# Editing a nanobody against a ubiquitin-like domain

A lysine stood on a loop of the target, with two aromatic rings and two aspartates of a nanobody gathered around it. That was where our story began, on a ubiquitin-like domain-containing protein from Chloroflexota. Every structure and binding outcome here was predicted by computation, and none came from an assay.

The target sequence: MTVKLVYRGKEYDVQEGMTVRDAIKKVGLQPETILAVHGGKLLTDDTILKSDMKTIKLVAVISGGSPLPCSRSLRTGEGWGEGVQ

The starting nanobody: EVQLLESGGGEVQPGGSLRLSCAASGFLEEDDWNSWYRQAPGKQREWVSVIYIDGDTDYAESVKGRFTISRDNAKNTLYLQMSSLRAEDTAVYYCARFMFVDEGHATISWGQGTLVTVKP

The two are predicted to dock like this:
């Protein structure tokens, strides 16, 4: 069973059962720069993809206020849901 | 362009409560998400909470049950009610606004931060 990732009009099929973080990596994107959105809500990097989600939108985050490196600014998304394990 | 200004930080004892505010001005979109982040000394900025356009909320596990995000759309103000504060909650707290440009991009705007110190 697959889940569809949509990034800027392109579609990618990934297997259910992997994390959001792993799915982003599998399609060649950096999790630190990408938000995963389902049903208008953010998904955590540790969320397990399920086929009933059908479609997950990937959104690139561009810093608008601070001169942050991409990896450091988007590290902030990794703390929601679970901290460092 | 949106400008964000946090207030309400200060010193508090463990177990205490504080309410942070974030006033937004400038160009505002109703479809945007509002969020709180924090940065403890020597650590990376971490996500705390988000409130979505429909009013639903999500929280980092470390603050669930203790923090409540809310907003007043008439005042363009975002709130974070913090209770049962612990020493590990000591940080500079930032409000953030995600502005979706299109299906593939968002921009993030940050406030200047407000310091919360929970004295041991």
């Amino acid at each position: 069973m697959t889940v569809k990732l949509v990034y800027r009009g392109k579609e990618y099929d990934v297997q259910e059962g992997m994390t959001v973080r792993d799915a982003i990596k599998k399609v060649g994107l950096q999790p630190e720069t990408i938000l995963a959105v389902h049903g208008g809500k953010l998904l955590t990097d540790d969320t397990i993809l399920k086929s009933d989600m059908k479609t997950i939108k990937l959104v690139a985050v561009i810093s608008g206020g601070s001169p942050l490196p991409c990896s450091r600014s988007l590290r902030t998304g990794e703390g929601w849901g679970e901290g460092v394990q | 362009e949106v400008q964000l200004l946090e207030s309400g930080g200060g010193e508090v004892q463990p177990g205490g409560s504080l309410r942070l505010s974030c006033a937004a001005s400038g160009f505002l979109e109703e479809d945007d998400w509002n969020s709180w982040y924090r940065q403890a000394p020597g650590k990376q900025r971490e996500w705390v909470s988000v409130i979505y356009i429909d009013g639903d909320t999500d929280y980092a596990e470390s603050v669930k049950g203790r923090f409540t995000i809310s907003r007043d759309n008439a005042k363009n103000t975002l709130y974070l009610q913090m209770s049962s504060l612990r020493a590990e909650d000591t940080a500079v707290y930032y409000c953030a606004r995600f502005m979706f440009v299109d299906e593939g991009h968002a921009t993030i705007s940050w406030g200047q931060g407000t310091l919360v110190t929970v004295k041991p």

Residues are numbered sequentially along each chain, without an antibody numbering scheme.

The lysine was target K41, and its partners were binder W33 in CDR1 and Y52, D54 and D56 in CDR2. The binder's CDR3 ran alongside a target strand, where G104, A106 and I108 made backbone hydrogen bonds to target A60, I62 and G64. A script chose the edits, and each variant was compared with the best design so far, which we will call the parent sequence.

## 1. D54Y/E103F/A106L

With D54Y/E103F/A106L, the predicted direction of binding was downward. Binder D54 in CDR2 and E103 in CDR3 had formed salt bridges with target K41 and K57, while A106 had paired with the target strand. The variant could not be placed reliably, so its contacts were unknown. Losing two charge pairs may have hurt, as may the bulkier leucine. The starting design remained the parent sequence.

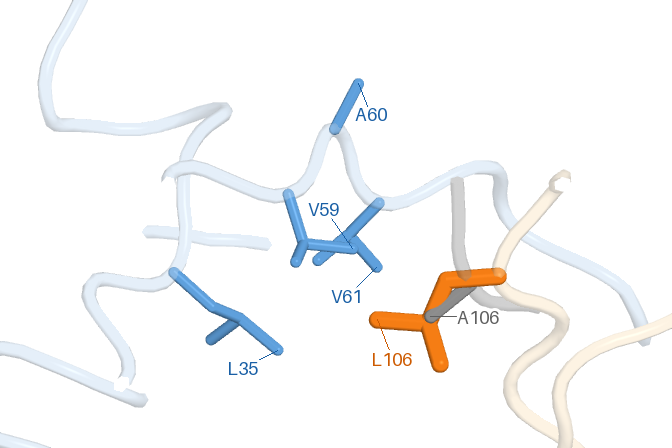
A106L laid onto the earlier pose, with the old side chain gray, the new one orange, and target L35, V59, A60 and V61 blue. Throughout, dashed lines are the polar contacts of just the one model drawn; the discussion ignores those that don't recur across predictions.

## 2. G104D

The predicted affinity of the G104D variant, set against the parent sequence, came out far ahead. This CDR3 glycine had offered only a backbone hydrogen bond to target A60. Aspartate kept that bond, added a salt bridge to target K57 and lay against target R8, so its negative charge probably suited this basic patch. As the binder resettled, its T107 met target I62 and its I108 lost a backbone bond to that residue. G104D was carried forward.

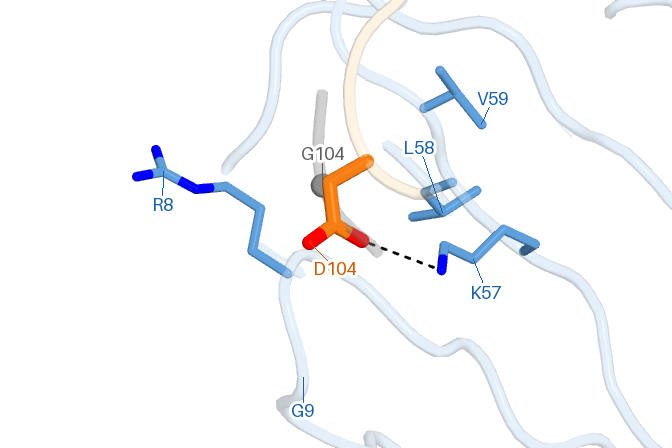
G104D beside target R8, K57 and V59.

## 3. W33V/I108N

Introduced into the binder, W33V/I108N gave a computed affinity that was severely compromised. W33 in CDR1 had covered target V37, G40, K41 and L42, and I108 in CDR3 had rested on target V61. No dependable arrangement emerged for the variant. Valine has far less surface than tryptophan, and polar asparagine is a poor match for a hydrophobic neighbor, so either edit could have been responsible. Both were dropped.

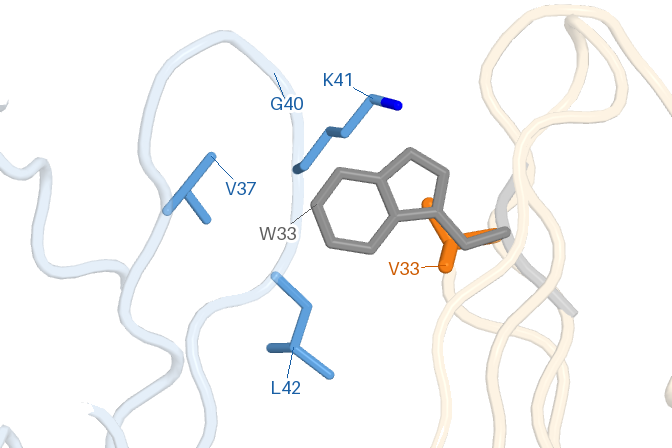
W33V laid onto the earlier pose, near target V37, G40, K41 and L42.

## 4. I53S/F98Y/I108L

With I53S/F98Y/I108L, binding was expected to increase relative to the parent sequence. In CDR3, L108 still lay against target V61 and also made backbone bonds to I62 and G64. Y98 kept the contact with target L35 but gave up L42, while position 53 in CDR2 had no lasting contact before or after.

The binder moved, bringing its W33 onto target L35 and taking its H105 and T107 off I62. Fuller strand pairing was a plausible source of the gain, though no edit was tested alone. All three entered the parent sequence.

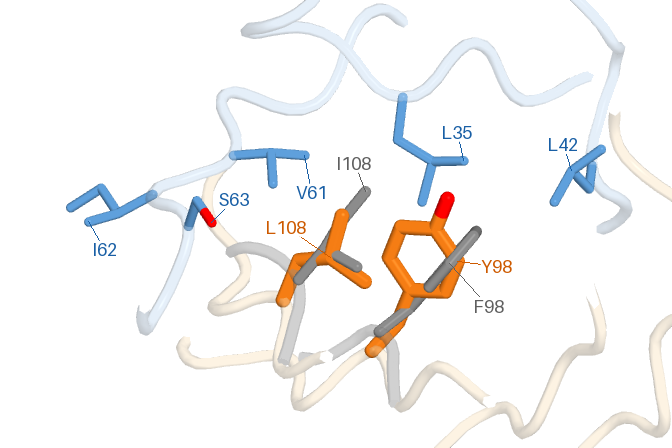
I108L and F98Y near target L35, L42, V61 and I62, with the old binder laid onto the new pose.

## 5. D56G/H105Y/L108P

D56G/H105Y/L108P, when placed in the parent sequence, shifted modelled binding sharply for the worse. G56 in CDR2 lost the salt bridge to target K41. P108 still touched target V61 but lost both backbone bonds, which made chemical sense, since proline has no amide hydrogen and fits strands poorly. In the altered pose, binder Y105 hydrogen-bonded to target R8 and contacted A60 and I62, and binder E103 leaned on K57. Those gains apparently fell short, and the variant was set aside.

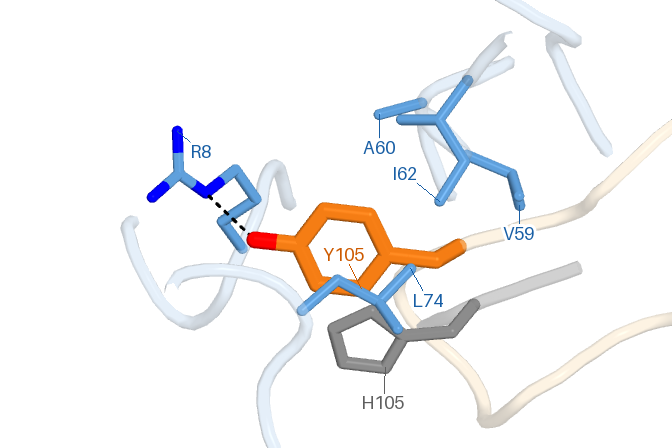
H105Y near target R8, A60 and I62, with the old binder laid onto the new pose.

## 6. T107V

Next came T107V, and the predicted call was essentially no change in binding. This CDR3 threonine only grazed target I62, and the similarly shaped valine did likewise. The hydroxyl seemed to contribute little, and the parent sequence kept T107.

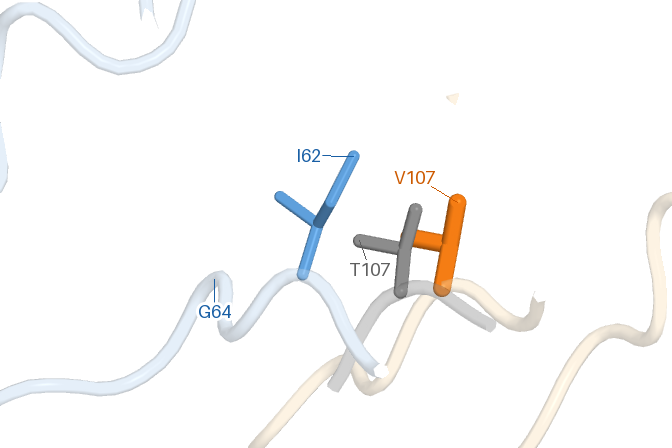
T107V beside target I62 and G64.

## 7. Y52A/D104E

For Y52A/D104E, predicted binding went steeply downward. Y52 in CDR2 had lain across target K41 and L42 and hydrogen-bonded to the L42 backbone, while D104 in CDR3 had engaged target R8, K57 and A60. The variant had no trustworthy pose. Alanine removed both ring and hydroxyl, and glutamate kept the charge but held it one carbon farther out. Either could have mattered, and neither was retained.

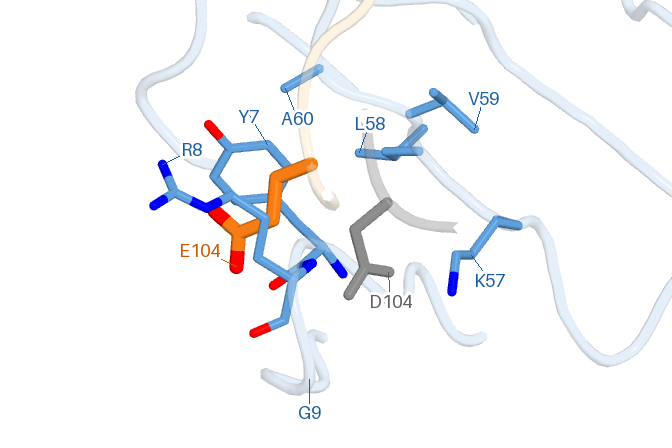
D104E laid onto the earlier pose, near target R8, K57 and A60.

## 8. E103W

Set against the parent sequence, E103W came out behind in computed affinity. The CDR3 glutamate had only brushed target K57 and V59. Tryptophan pressed against K57 and hydrogen-bonded to it through the binder's backbone, and the pose changed. These added contacts did not explain the decline, though removing a negative charge near a basic patch may have played a part. E103 stayed.

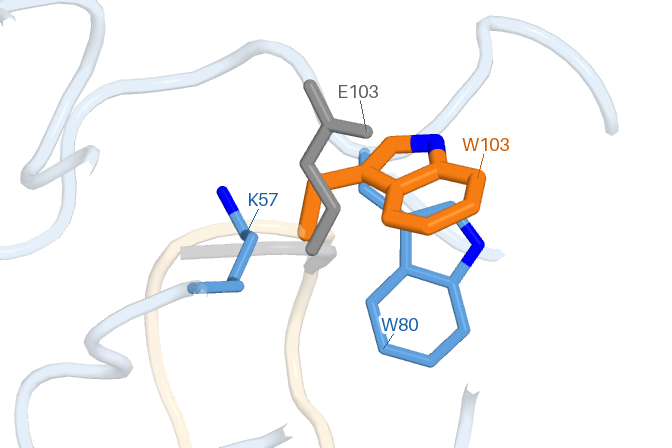
E103W near target K57 and W80, with the old binder laid onto the new pose.

## 9. T107H

Introducing T107H gave a predicted affinity that was roughly conserved. The binder repositioned, and histidine made fuller contact with target I62 than the CDR3 threonine had. That extra contact brought no clear benefit, so the parent sequence stood.

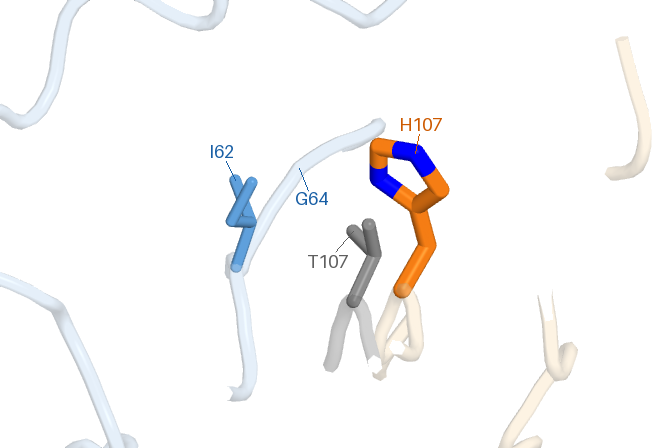
T107H beside target I62 and G64.

## 10. D56G/H105G

Once D56G/H105G was in place, binding was expected to decrease. Binder position 56 again lost its salt bridge to target K41. In CDR3, H105 had skimmed target R8, V59 and A60, and glycine kept only faint contact with the last two. The lost charge pair or a more flexible loop could have been the cause, but this variant could not separate them. It was not kept.

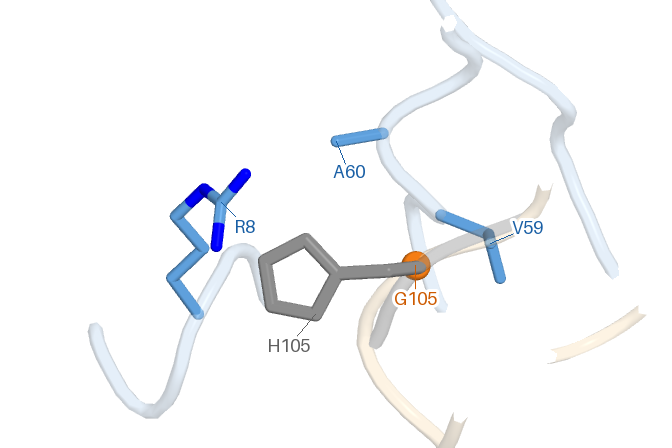
H105G near target R8, V59 and A60.

## 11. W33Y/F100M/A106M

Placed in the parent sequence, W33Y/F100M/A106M produced a large unfavorable shift in modelled binding. Binder W33 had spanned five target residues from L35 to L42, whereas tyrosine reached only L42. In CDR3, M100 let go of target L35 and V59, and M106 took up those contacts while keeping its backbone bonds.

The binder moved, its D56 and H105 settling against target K41 and I62, but its L108 lost both backbone bonds. Reduced aromatic packing and disturbed strand pairing were both plausible causes. All three edits were discarded.

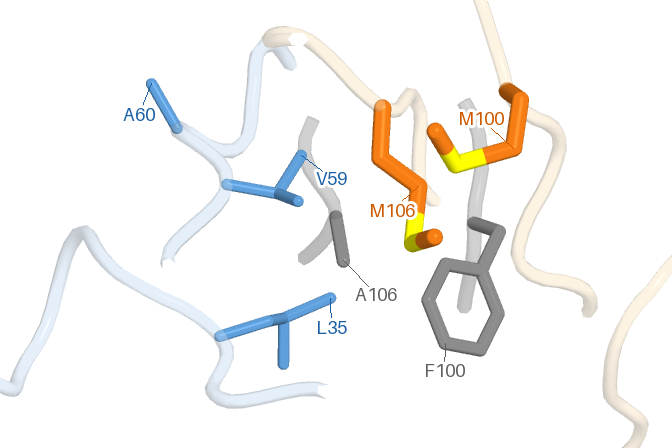
A106M and F100M near target L35, V59 and A60.

## 12. H105G

For H105G alone, the predicted call was reduced binding. As before, a light touch on target R8 disappeared while those on V59 and A60 remained. So small a change explained little, but glycine may have loosened the backbone between binder D104 and A106, both bonded to the target strand. This also meant that the decline in variant 10 could not simply be assigned to D56G. The edit was dropped.

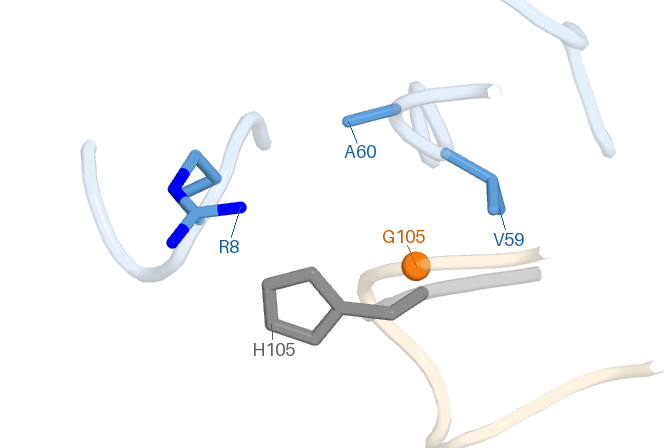
H105G beside target R8, V59 and A60.

## 13. D56Y

With D56Y, the direction of computed binding was downward. Tyrosine in CDR2 lay against target K41 but could not replace the salt bridge. In the shifted pose, binder W33 lost K41 and binder L108 lost its bonds to target I62 and G64. A small acid seemed to suit this lysine better than another ring, and D56 remained.

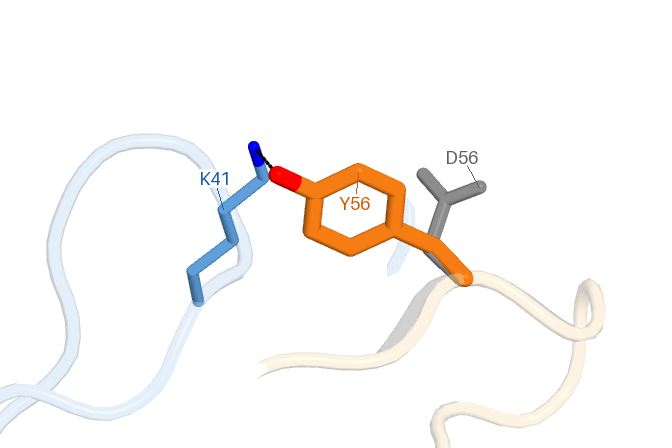
D56Y beside target K41, with the old binder laid onto the new pose.

## 14. L28T/H105V

The modelled affinity of L28T/H105V came out ahead of the parent sequence. Position 28 in CDR1 had no persistent target contact with either side chain. In CDR3, V105 settled against target I62, where histidine had made only glancing contacts nearby. Valine is hydrophobic and favors extended strands, which made it the likelier contributor, although the edits were not tested separately. Both were carried forward.

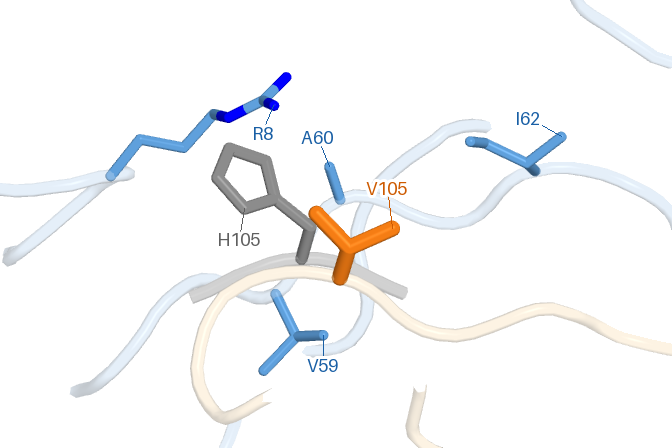
H105V near target R8, V59, A60 and I62.

## 15. T107S

Introduced into the binder, T107S left predicted affinity about the same. By now T107 rested on target I62, and the smaller serine only brushed I62, S63 and G64. Once again, this CDR3 side chain appeared to matter little. The parent sequence kept threonine.

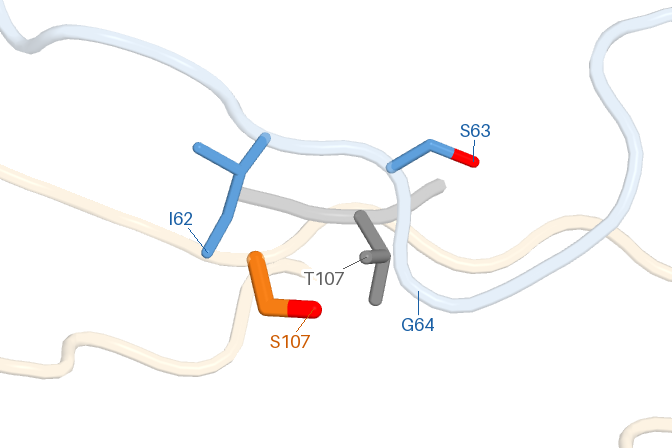
T107S beside target I62, S63 and G64.

## 16. N34D

With N34D, binding was expected to stay about level with the parent sequence. Neither side chain at this CDR1 position made steady contact with the target. A salt bridge appeared elsewhere, between binder E103 and target K57, but brought no evident advantage, and the edit was not adopted.

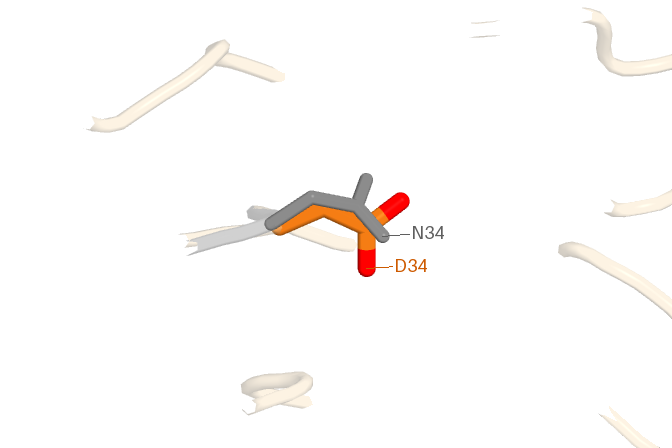
N34D, with no target residue close enough to be drawn.

## What the predictions favored

The best design overall was variant 14, carrying L28T/I53S/F98Y/G104D/H105V/I108L. Its predicted binding was far better than that of the start, and its interface was modelled with moderate confidence.

The final sequence: EVQLLESGGGEVQPGGSLRLSCAASGFTEEDDWNSWYRQAPGKQREWVSVIYSDGDTDYAESVKGRFTISRDNAKNTLYLQMSSLRAEDTAVYYCARYMFVDEDVATLSWGQGTLVTVKP

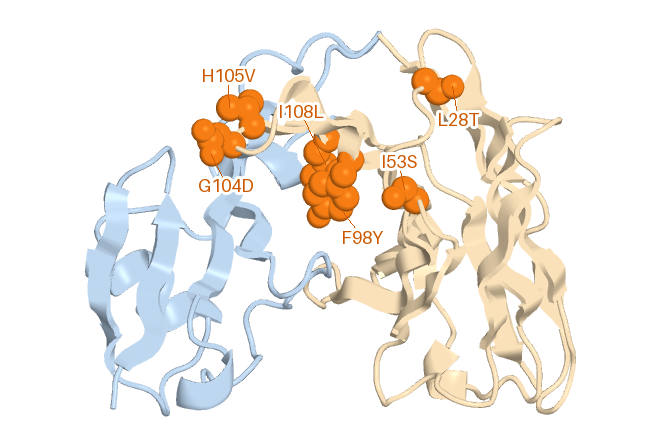
The whole final complex, with the target pale blue, the binder pale orange, and side chains that differ from the start as orange spheres.

So what did this target want? First, the predictions favored a CDR3 that paired with its strand, through backbone bonds from binder positions 104, 106 and 108 to target A60, I62 and G64. Aspartate at 104, facing target K57 and R8, gave the only gain traced to a single edit. Valine at 105 and leucine at 108 supplied hydrophobic partners for target I62 and V61, though each arrived with other edits. Position 107 tolerated valine, histidine and serine.

Second, they favored aromatic cover beside that strand. Binder Y98 and F100 lay on target L35, with F100 also on V59, while binder W33 and Y52 enclosed target K41 and L42. An acid at binder position 56 paired with K41, and framework W47 rested on target T44. The case for keeping W33, Y52 and F100 came from their contacts and from combined edits, so their individual shares remained uncertain.

Finally, the predictions argued directly against glycine at binder position 105, tyrosine at 56 and tryptophan at 103, and less directly against proline or asparagine at 108 and against shrinking the interface aromatics. Extra contact alone was no guarantee of a gain. The favored designs kept the strand paired, the hydrophobic surface covered and an acid beside each of the target's two interface lysines.